# Mutating an antibody Fv against CheW

Target, chemotaxis protein CheW from a Spirochaetota bacterium: MSQRINSATIEKEENLKQIIGFKIKDEEYGLEILKVNEVIRIKEITKLPKAPDFVKGVINLRGDVIPIIDLREKFGIPGDKYSETKRVIIVEVEGRSMGIIVDSVSHVIRIAESQIDTSPFLGGISKEYISGVIKFDERLIVLLNIDKILTTEEKIEMDKIQYSNTKN

Starting Fv, with residues tagged VH or VL and numbered sequentially along each chain: VH: QVQLVQSGAEVKKPGSSVKVSCKASGGTFIDLAISWVRQAPGQGLEWMGRIVIIYGFINYAQKFQGRVTITADESTSTAYMELSSLRSEDTAVYYCASSSRDYTLGPGPFDIWGQGTMVTVSS VL: DIQMTQSPSSLSASVGDRVTITCRASQGKYSYVAWYQQKPGKAPKLLIYDASKLQTGVPSRFSGSGSGTDFTFTISSLQPEDIATYYCQQSNLQLYTFGGGTKVEIK

This is the structural model for those sequences.
């Protein structure tokens, strides 16, 4: 009889995560796709006075004011030149919408939780916003925990930005 | 102007599968996100799922998870929707739909629709 | 998945009347709401996107408003050609949901 009908095979398929990959300079990162609302082309960003350096400003997305975060600034990565491959990934974090500028977006991959290596920082300092590392084909993808990208203080600053622009 | 043209009507028996095609023309196929929407006779619209072709991102409505498979073939500029384990209540018109908006991946409104494909499931 | 409650399910009105249709989403913010018109035997036609923006070529008697979870579609002066079924739609986190539809007839 076929062993492919047993429940073990079905459970494997039901546990796959969809990860959208993206690049910042030469490094590839990933996010769980369920945290992503959409991916858009970069739009003209309205700068805000006195915003933290990692905040590029805001955009108007269908009448909503969306703050835009620069992960290059957050990660200390130089090089901020226009490219047609640049995208903004719109995510939700604790009920907040925000946009993340990335250099390019890759194909979605489907991986099991067991494929996420949480040990790659043995002997080093791990960061709260890194969930682990995925090896997929010849690619090494740093999986981000989007809920941890901003510190508590930074989240408070983002709330101030969105509150003061709500009526626009 | 992007146009969507679907395959012809089908009559199927319960328990079988149907695969409906949606061929795109008049634009750049890889830039499209193709959704599938069905409508049973006298009933409302039901979103079934979407493929964002450039990224291979596929998402399904919970109701259809496990029975629907959406794919795309770049070489023929054609998206497909396959529904398995058909029942009589799957009798419906099946539409593919997309957006003409400038967003590459955004969940844009559906202003581009295929003509619909009637699928009849009967014994 | 998001639930969309559209009301009424049908209505009958005279030419020139103001017609109002509502949708309530079970959750969501940042108004990715659209309104569609569908005539028998035809694919739906987009009228309103982003809750309040009029699609190109759509008469100005059609309008939309709302935010958060509550949305309204209005025909300011009903015309004979407006006999159709109207649907709202919301999207959030890559999911789309249609309302149940509102059949509009002329008395």
């Amino acid at each position: 009889m076929s062993q492919r009908i047993n429940s073990a095979t079905i459970e494997k398929e039901e546990n796959l995560k969809q990860i959208i990959g993206f690049k910042i300079k030469d490094e590839e990162y990933g996010l769980e796709i369920l945290k992503v609302n959409e991916v858009i082309r970069i739009k003209e960003i309205t700068k805000l006075p006195k915003a933290p350096d990692f905040v590029k400003g805001v955009i108007n997305l269908r009448g909503d004011v969306i703050p835009i975060i620069d992960l290059r600034e957050k990660f200390g990565i130089p090089g901020d030149k226009y490219s047609e491959t640049k995208r903004v990934i719109i995510v939700e974090v604790e009920g907040r919408s925000m946009g993340i500028i990335v250099d390019s977006v890759s194909h979605v991959i489907r991986i099991a939780e067991s494929q996420i290596d949480t040990s790659p920082f043995l002997g080093g300092i791990s960061k709260e916003y890194i969930s682990g590392v995925i090896k997929f084909d010849e690619r090494l993808i740093v999986l981000l925990n989007i809920d941890k990208i901003l510190t508590t203080e930074e989240k408070i600053e983002m709330d101030k930005i969105q509150y003061s622009n709500t009526k626009n | 102007q992007v146009q969507l043209v679907q395959s012809g009507a089908e009559v199927k028996k319960p328990g079988s599968s149907v695969k409906v095609s949606c061929k795109a023309s008049g634009g750049t196929f890889i830039d499209l996100a193709i959704s599938w929407v069905r409508q049973a006779p006298g009933q409302g619209l039901e979103w079934m799922g979407r493929i964002v072709i450039i990224y291979g991102f596929i998402n399904y409505a919970q109701k259809f998870q496990g029975r629907v498979t959406i794919t795309a073939d770049e070489s023929t500029s054609t998206a497909y929707m396959e529904l398995s384990s058909l029942r009589s209540e799957d009798t419906a018109v099946y539409y593919c739909a997309s957006s003409s908006r400038d967003y590459t991946l955004g969940p844009g409104p559906f202003d581009i629709w295929g003509q619909g494909t009637m699928v009849t499931v009967s014994s | 998945d998001i639930q969309m409650t559209q009301s009424p399910s049908s209505l009958s009105a005279s030419v020139g009347d103001r017609v109002t249709i509502t949708c309530r989403a079970s959750q969501g913010k940042y108004s990715y709401v659209a309104w569609y018109q569908q005539k028998p035997g035809k694919a739906p036609k987009l009228l309103i996107y982003d809750a309040s923006k009029l699609q190109t070529g759509v008469p100005s008697r059609f309008s939309g408003s709302g935010s958060g979870t509550d949305f309204t579609f209005t025909i300011s002066s009903l015309q004979p050609e407006d006999i159709a079924t109207y649907y709202c739609q919301q999207s959030n986190l890559q999911l789309y949901t249609f309302g149940g539809g509102t059949k509009v007839e002329i008395k």

All structures and binding effects here are computed, not measured.

## Round 1: VH Y55F and T104Y

Predicted affinity is much lower, and no reliable pose emerges. In the baseline, VH Y55 in CDR-H2 packs against CheW V105 and hydrogen-bonds to H107 and V108, while VH T104 in CDR-H3 only grazes the target. Either the missing hydroxyl or the added bulk could be responsible.

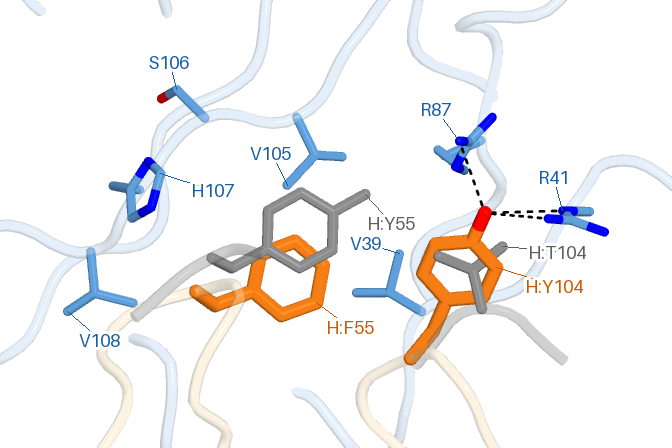
VH Y55F and T104Y near CheW V39, R41 and V105, with old side chains gray, new ones orange and target residues blue. Each close-up shows one of several predicted models, with close polar atoms joined by dashes; the discussion ignores those that don't recur across predictions.

## Round 2: VH G106S, VH P107R and VL L93E

The modelled interface deteriorates sharply, leaving the pose uncertain. VH P107 originally rests on CheW E38, and VL L93 in CDR-L3 on N37. Replacing both glycine and proline may disturb the shape of CDR-H3.

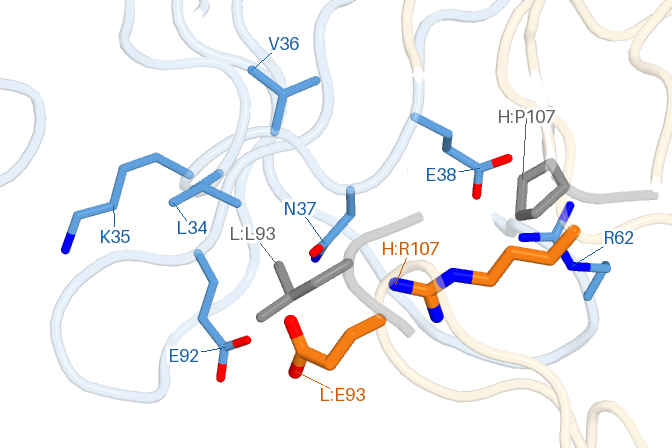
VL L93E and VH P107R with CheW N37, E38 and E92.

## Round 3: VH G106D and VL S31T

This variant is expected to be a weaker binder. The aspartate brings negative charge close to CheW E38, suggesting repulsion, and the pose shifts. Neither side chain at VL 31 makes steady contact.

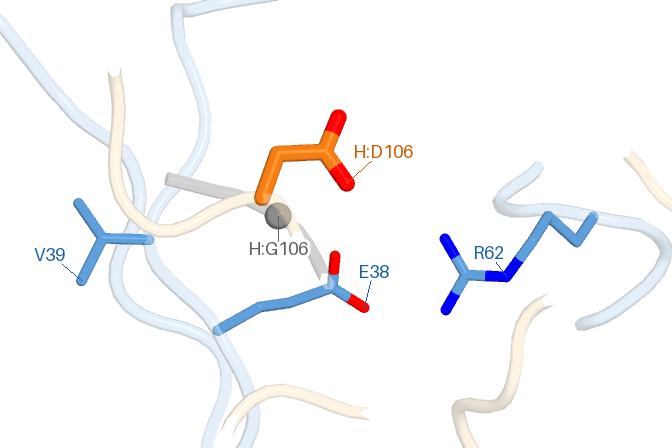
VH G106D beside CheW E38, V39 and R62.

## Round 4: VH R101G and VL L93K

The pair is predicted to stabilize the complex and becomes the baseline. VL K93 trades leucine's contacts with CheW N37 for a salt bridge to E92, a plausible source of the gain. VH 101 has no lasting contact before or after, but glycine could help indirectly as the pose shifts.

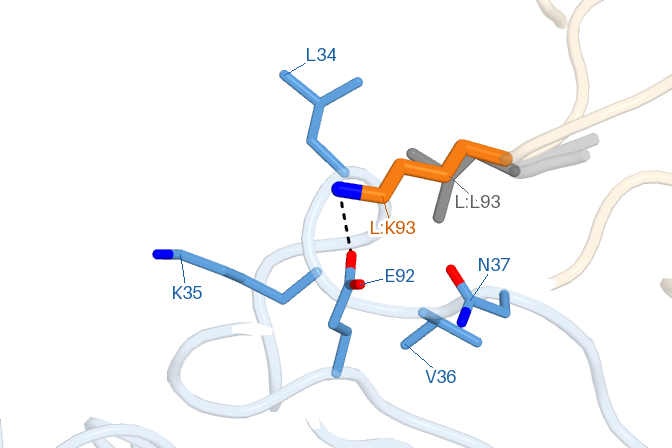
VL L93K with CheW N37 and E92.

## Round 5: VH Y55D and VL Y30S

Predicted affinity is far lower, with no trustworthy pose. The baseline packs VH Y55 against CheW V39 and V105, and VL Y30 against I66 and S97. Small polar replacements probably cover these surfaces poorly.

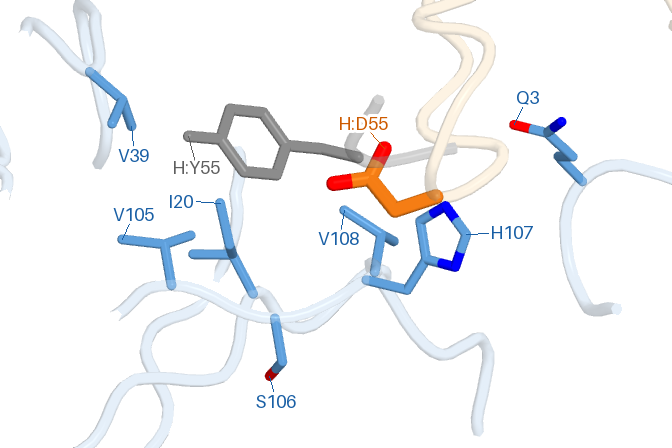
VH Y55D, overlaid on the earlier pose, near CheW V39 and V105.

## Round 6: VH I58Y and VL Y30Q

The modelled interface improves, and both mutations are kept. VH Y58 retains the backbone hydrogen bond to CheW Q18 and adds packing and hydrogen bonding with R110; tyrosine offers arginine both a flat ring and a polar tip. VL Q30 gives up its predecessor's packing, which appears dispensable in the shifted pose.

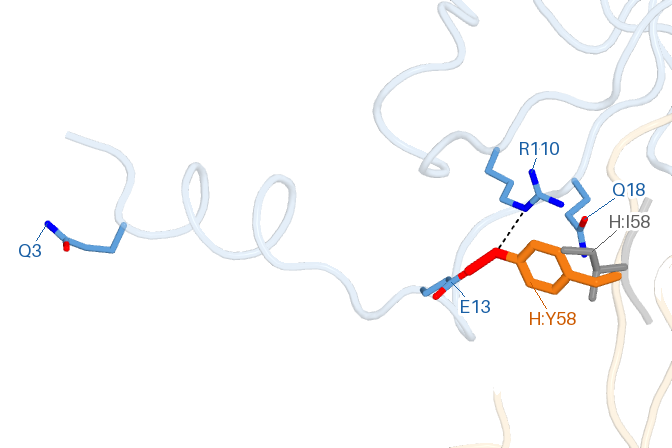
VH I58Y with CheW Q18 and R110.

## Round 7: VH G56L, T104I and G106P

A much weaker binder is expected, despite new packing: VH L56 on CheW I5 and H107, VH I104 on V39, R41 and R87, and VH P106 on E38. Hydrogen bonds to H107 and V39 disappear, and the pose moves, separating VH Y55 from V39. Replacing the glycines may strain the loops.

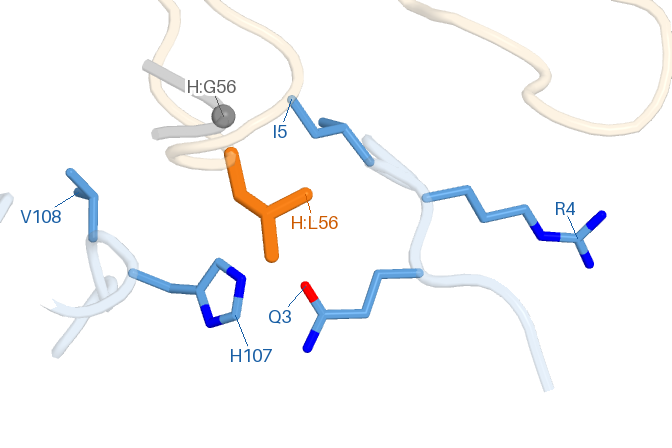
VH G56L near CheW I5 and H107.

## Round 8: VH Y103E and VL Q94V

These mutations are predicted to destabilize the complex. VH E103 puts an acid near CheW E38, where tyrosine made only glancing contact. VL V94 lacks the amide that bonds to the backbone of CheW V36 and N37. Both effects could contribute.

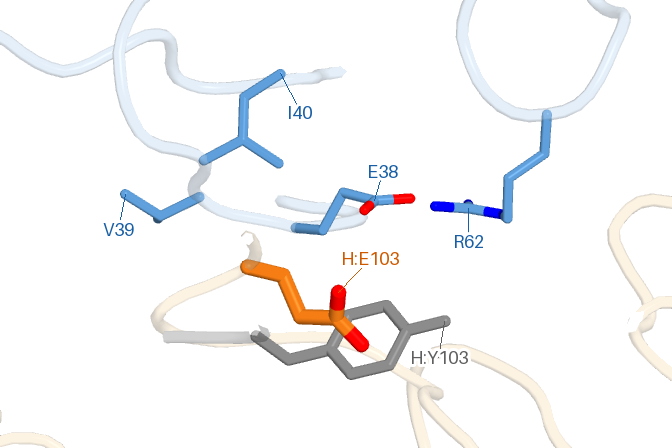
VH Y103E near CheW E38 and R62.

## Round 9: VH F57I, VH Y58M and VL S31A

Predicted affinity is lower. VH I57 still touches CheW I33 but exchanges Q18 for V108, and VH M58 loses tyrosine's hold on R110. The aromatic rings seem the likelier loss, since VL S31 only brushes CheW D64.

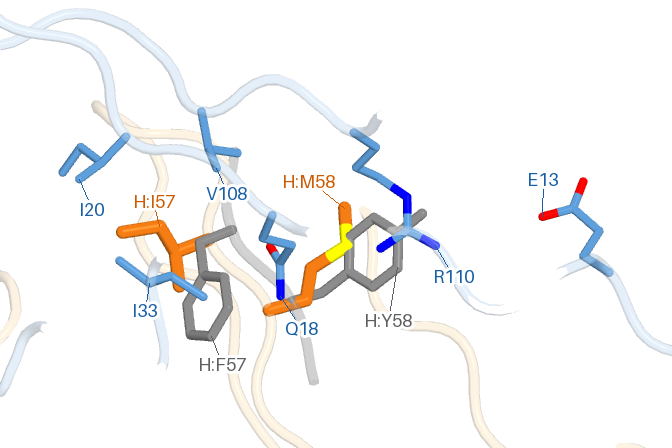
VH F57I and Y58M with CheW Q18, I33 and R110.

## Round 10: VH Y55F, Y58R and L105I

The modelled interface deteriorates markedly. VH R58 faces CheW R110 with like charge, and VH I105 holds V39 but no longer reaches I33. VH F55 preserves tyrosine's contacts, so these do not explain why Y55F again accompanies a large decline.

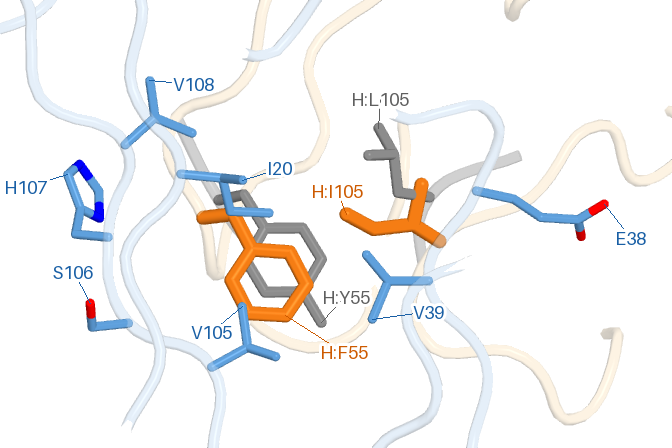
VH Y55F and L105I with CheW V39, V105 and V108.

## Round 11: VH F57Q and Y103K

The result is expected to be a weaker binder. VH K103 forms a salt bridge with CheW E38 and packs on I40, but also approaches R62, whose bridge to VL D50 is lost. Nearby opposite charges may make this spot awkward for acids and bases alike. VH Q57 keeps contact with CheW I33 but leaves Q18.

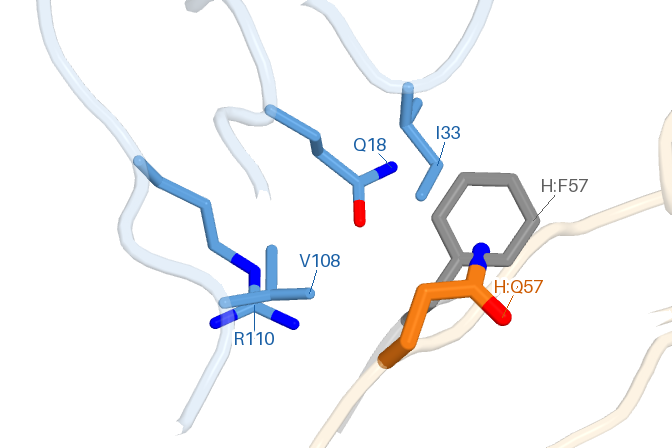
VH F57Q near CheW Q18, I33 and V108.

## Round 12: VH Y55W, L105W and G106K

The trio is predicted to destabilize the complex severely, and no dependable pose is found. VH Y55 and L105 both lie against CheW V39 in the baseline, so paired tryptophans may overcrowd that patch. The lysine also removes a flexible glycine.

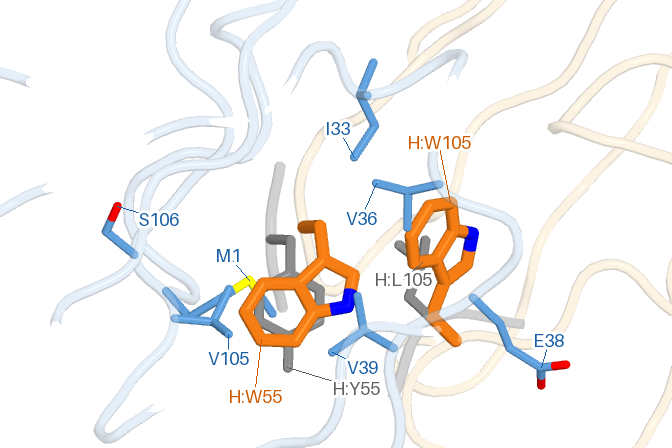
VH Y55W and L105W around CheW I33, V39 and V105.

## Round 13: VH G56S, T104I and L105M

Predicted affinity is higher, making this the baseline. VH S56 packs against and hydrogen-bonds to CheW H107. VH I104 swaps threonine's bond to V39 for packing on I40, R41 and R87. Flexible VH M105 extends leucine's hydrophobic contacts to V36. Together these apparently outweigh polar contacts lost at CheW Q18, E38 and R62. T104I also featured in round 7, so its partners evidently matter.

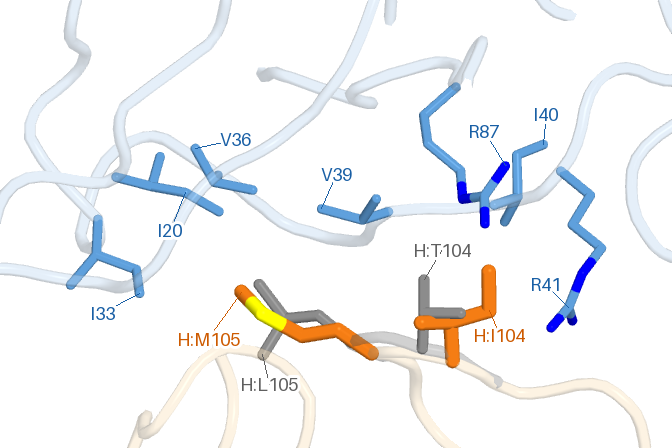
VH L105M and T104I with CheW I33, V36, I40 and R87.

## Round 14: VH D102Y and I104Q

This design is expected to be a far weaker binder. VH Y102 forfeits the salt bridge to CheW R41 and merely skims L61. VH Q104 gains a backbone bond to V39 but loses isoleucine's packing. Both mutations release R41, which may explain the decline.

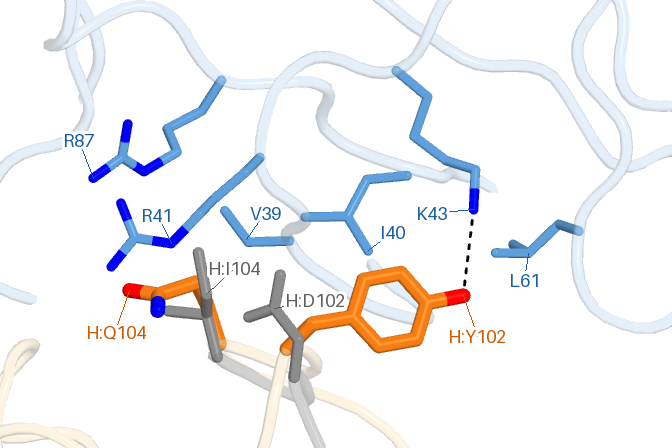
VH I104Q and D102Y near CheW V39, R41 and L61.

## Round 15: VH Y55K and VL K93R

The modelled interface deteriorates greatly, and the pose cannot be placed with confidence. Lysine at VH 55 probably suits CheW V39 and V105 poorly. Arginine preserves the charge that pairs VL 93 with E92, though its own effect is unknown.

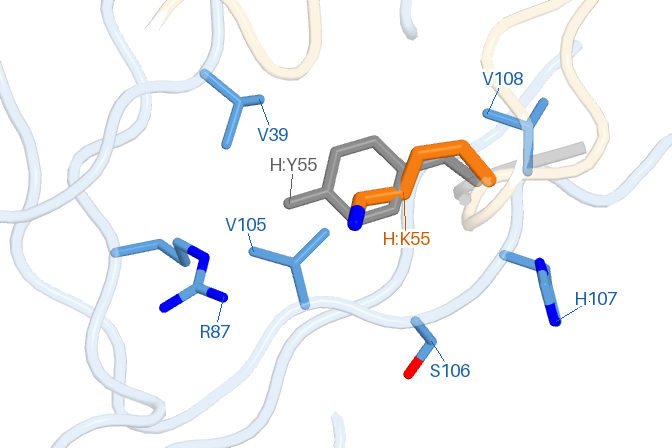
VH Y55K near CheW V39, V105 and V108.

## The final design

The best design, from round 13, carries VH G56S, I58Y, R101G, T104I and L105M with VL Y30Q and L93K. Its interface is confidently modelled, and its predicted affinity is much higher than at the start.

Final Fv: VH: QVQLVQSGAEVKKPGSSVKVSCKASGGTFIDLAISWVRQAPGQGLEWMGRIVIIYSFYNYAQKFQGRVTITADESTSTAYMELSSLRSEDTAVYYCASSSGDYIMGPGPFDIWGQGTMVTVSS VL: DIQMTQSPSSLSASVGDRVTITCRASQGKQSYVAWYQQKPGKAPKLLIYDASKLQTGVPSRFSGSGSGTDFTFTISSLQPEDIATYYCQQSNKQLYTFGGGTKVEIK

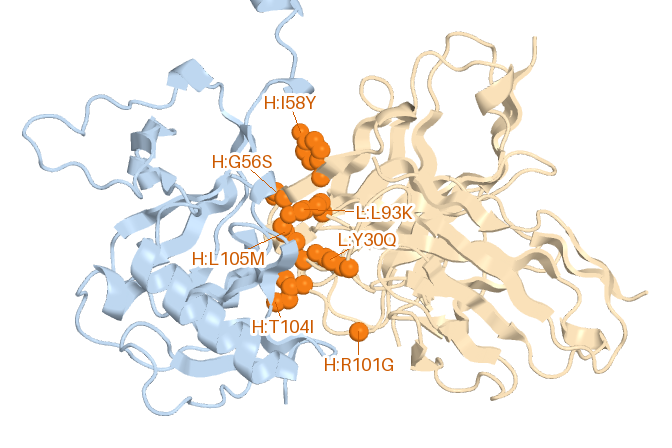
The final complex, with CheW pale blue, the Fv pale orange and mutated side chains as orange spheres.

## What CheW wants from a binder

The predictions favor main-chain hydrogen bonds from VH 55 and 105 to the CheW strand residue V39's region and the V108 loop: VH Y55 pairs with V108, and VH M105 with V39. Hydrophobic packing surrounds these bonds, with tyrosine at VH 55, phenylalanine at 57, isoleucine at 104 and methionine at 105.

Polar partners complete the modelled interface: a small serine at VH 56 for CheW H107, tyrosine at VH 58 for R110, aspartate at VH 102 for R41, lysine at VL 93 for E92, and glutamine at VL 94 for the V36 and N37 backbone.

The predictions disfavor replacing VH Y55 or G106, charging VH 103, and placing acids near CheW E38 or a base near R110. Because mutations always arrive in groups, each single-position preference remains an inference.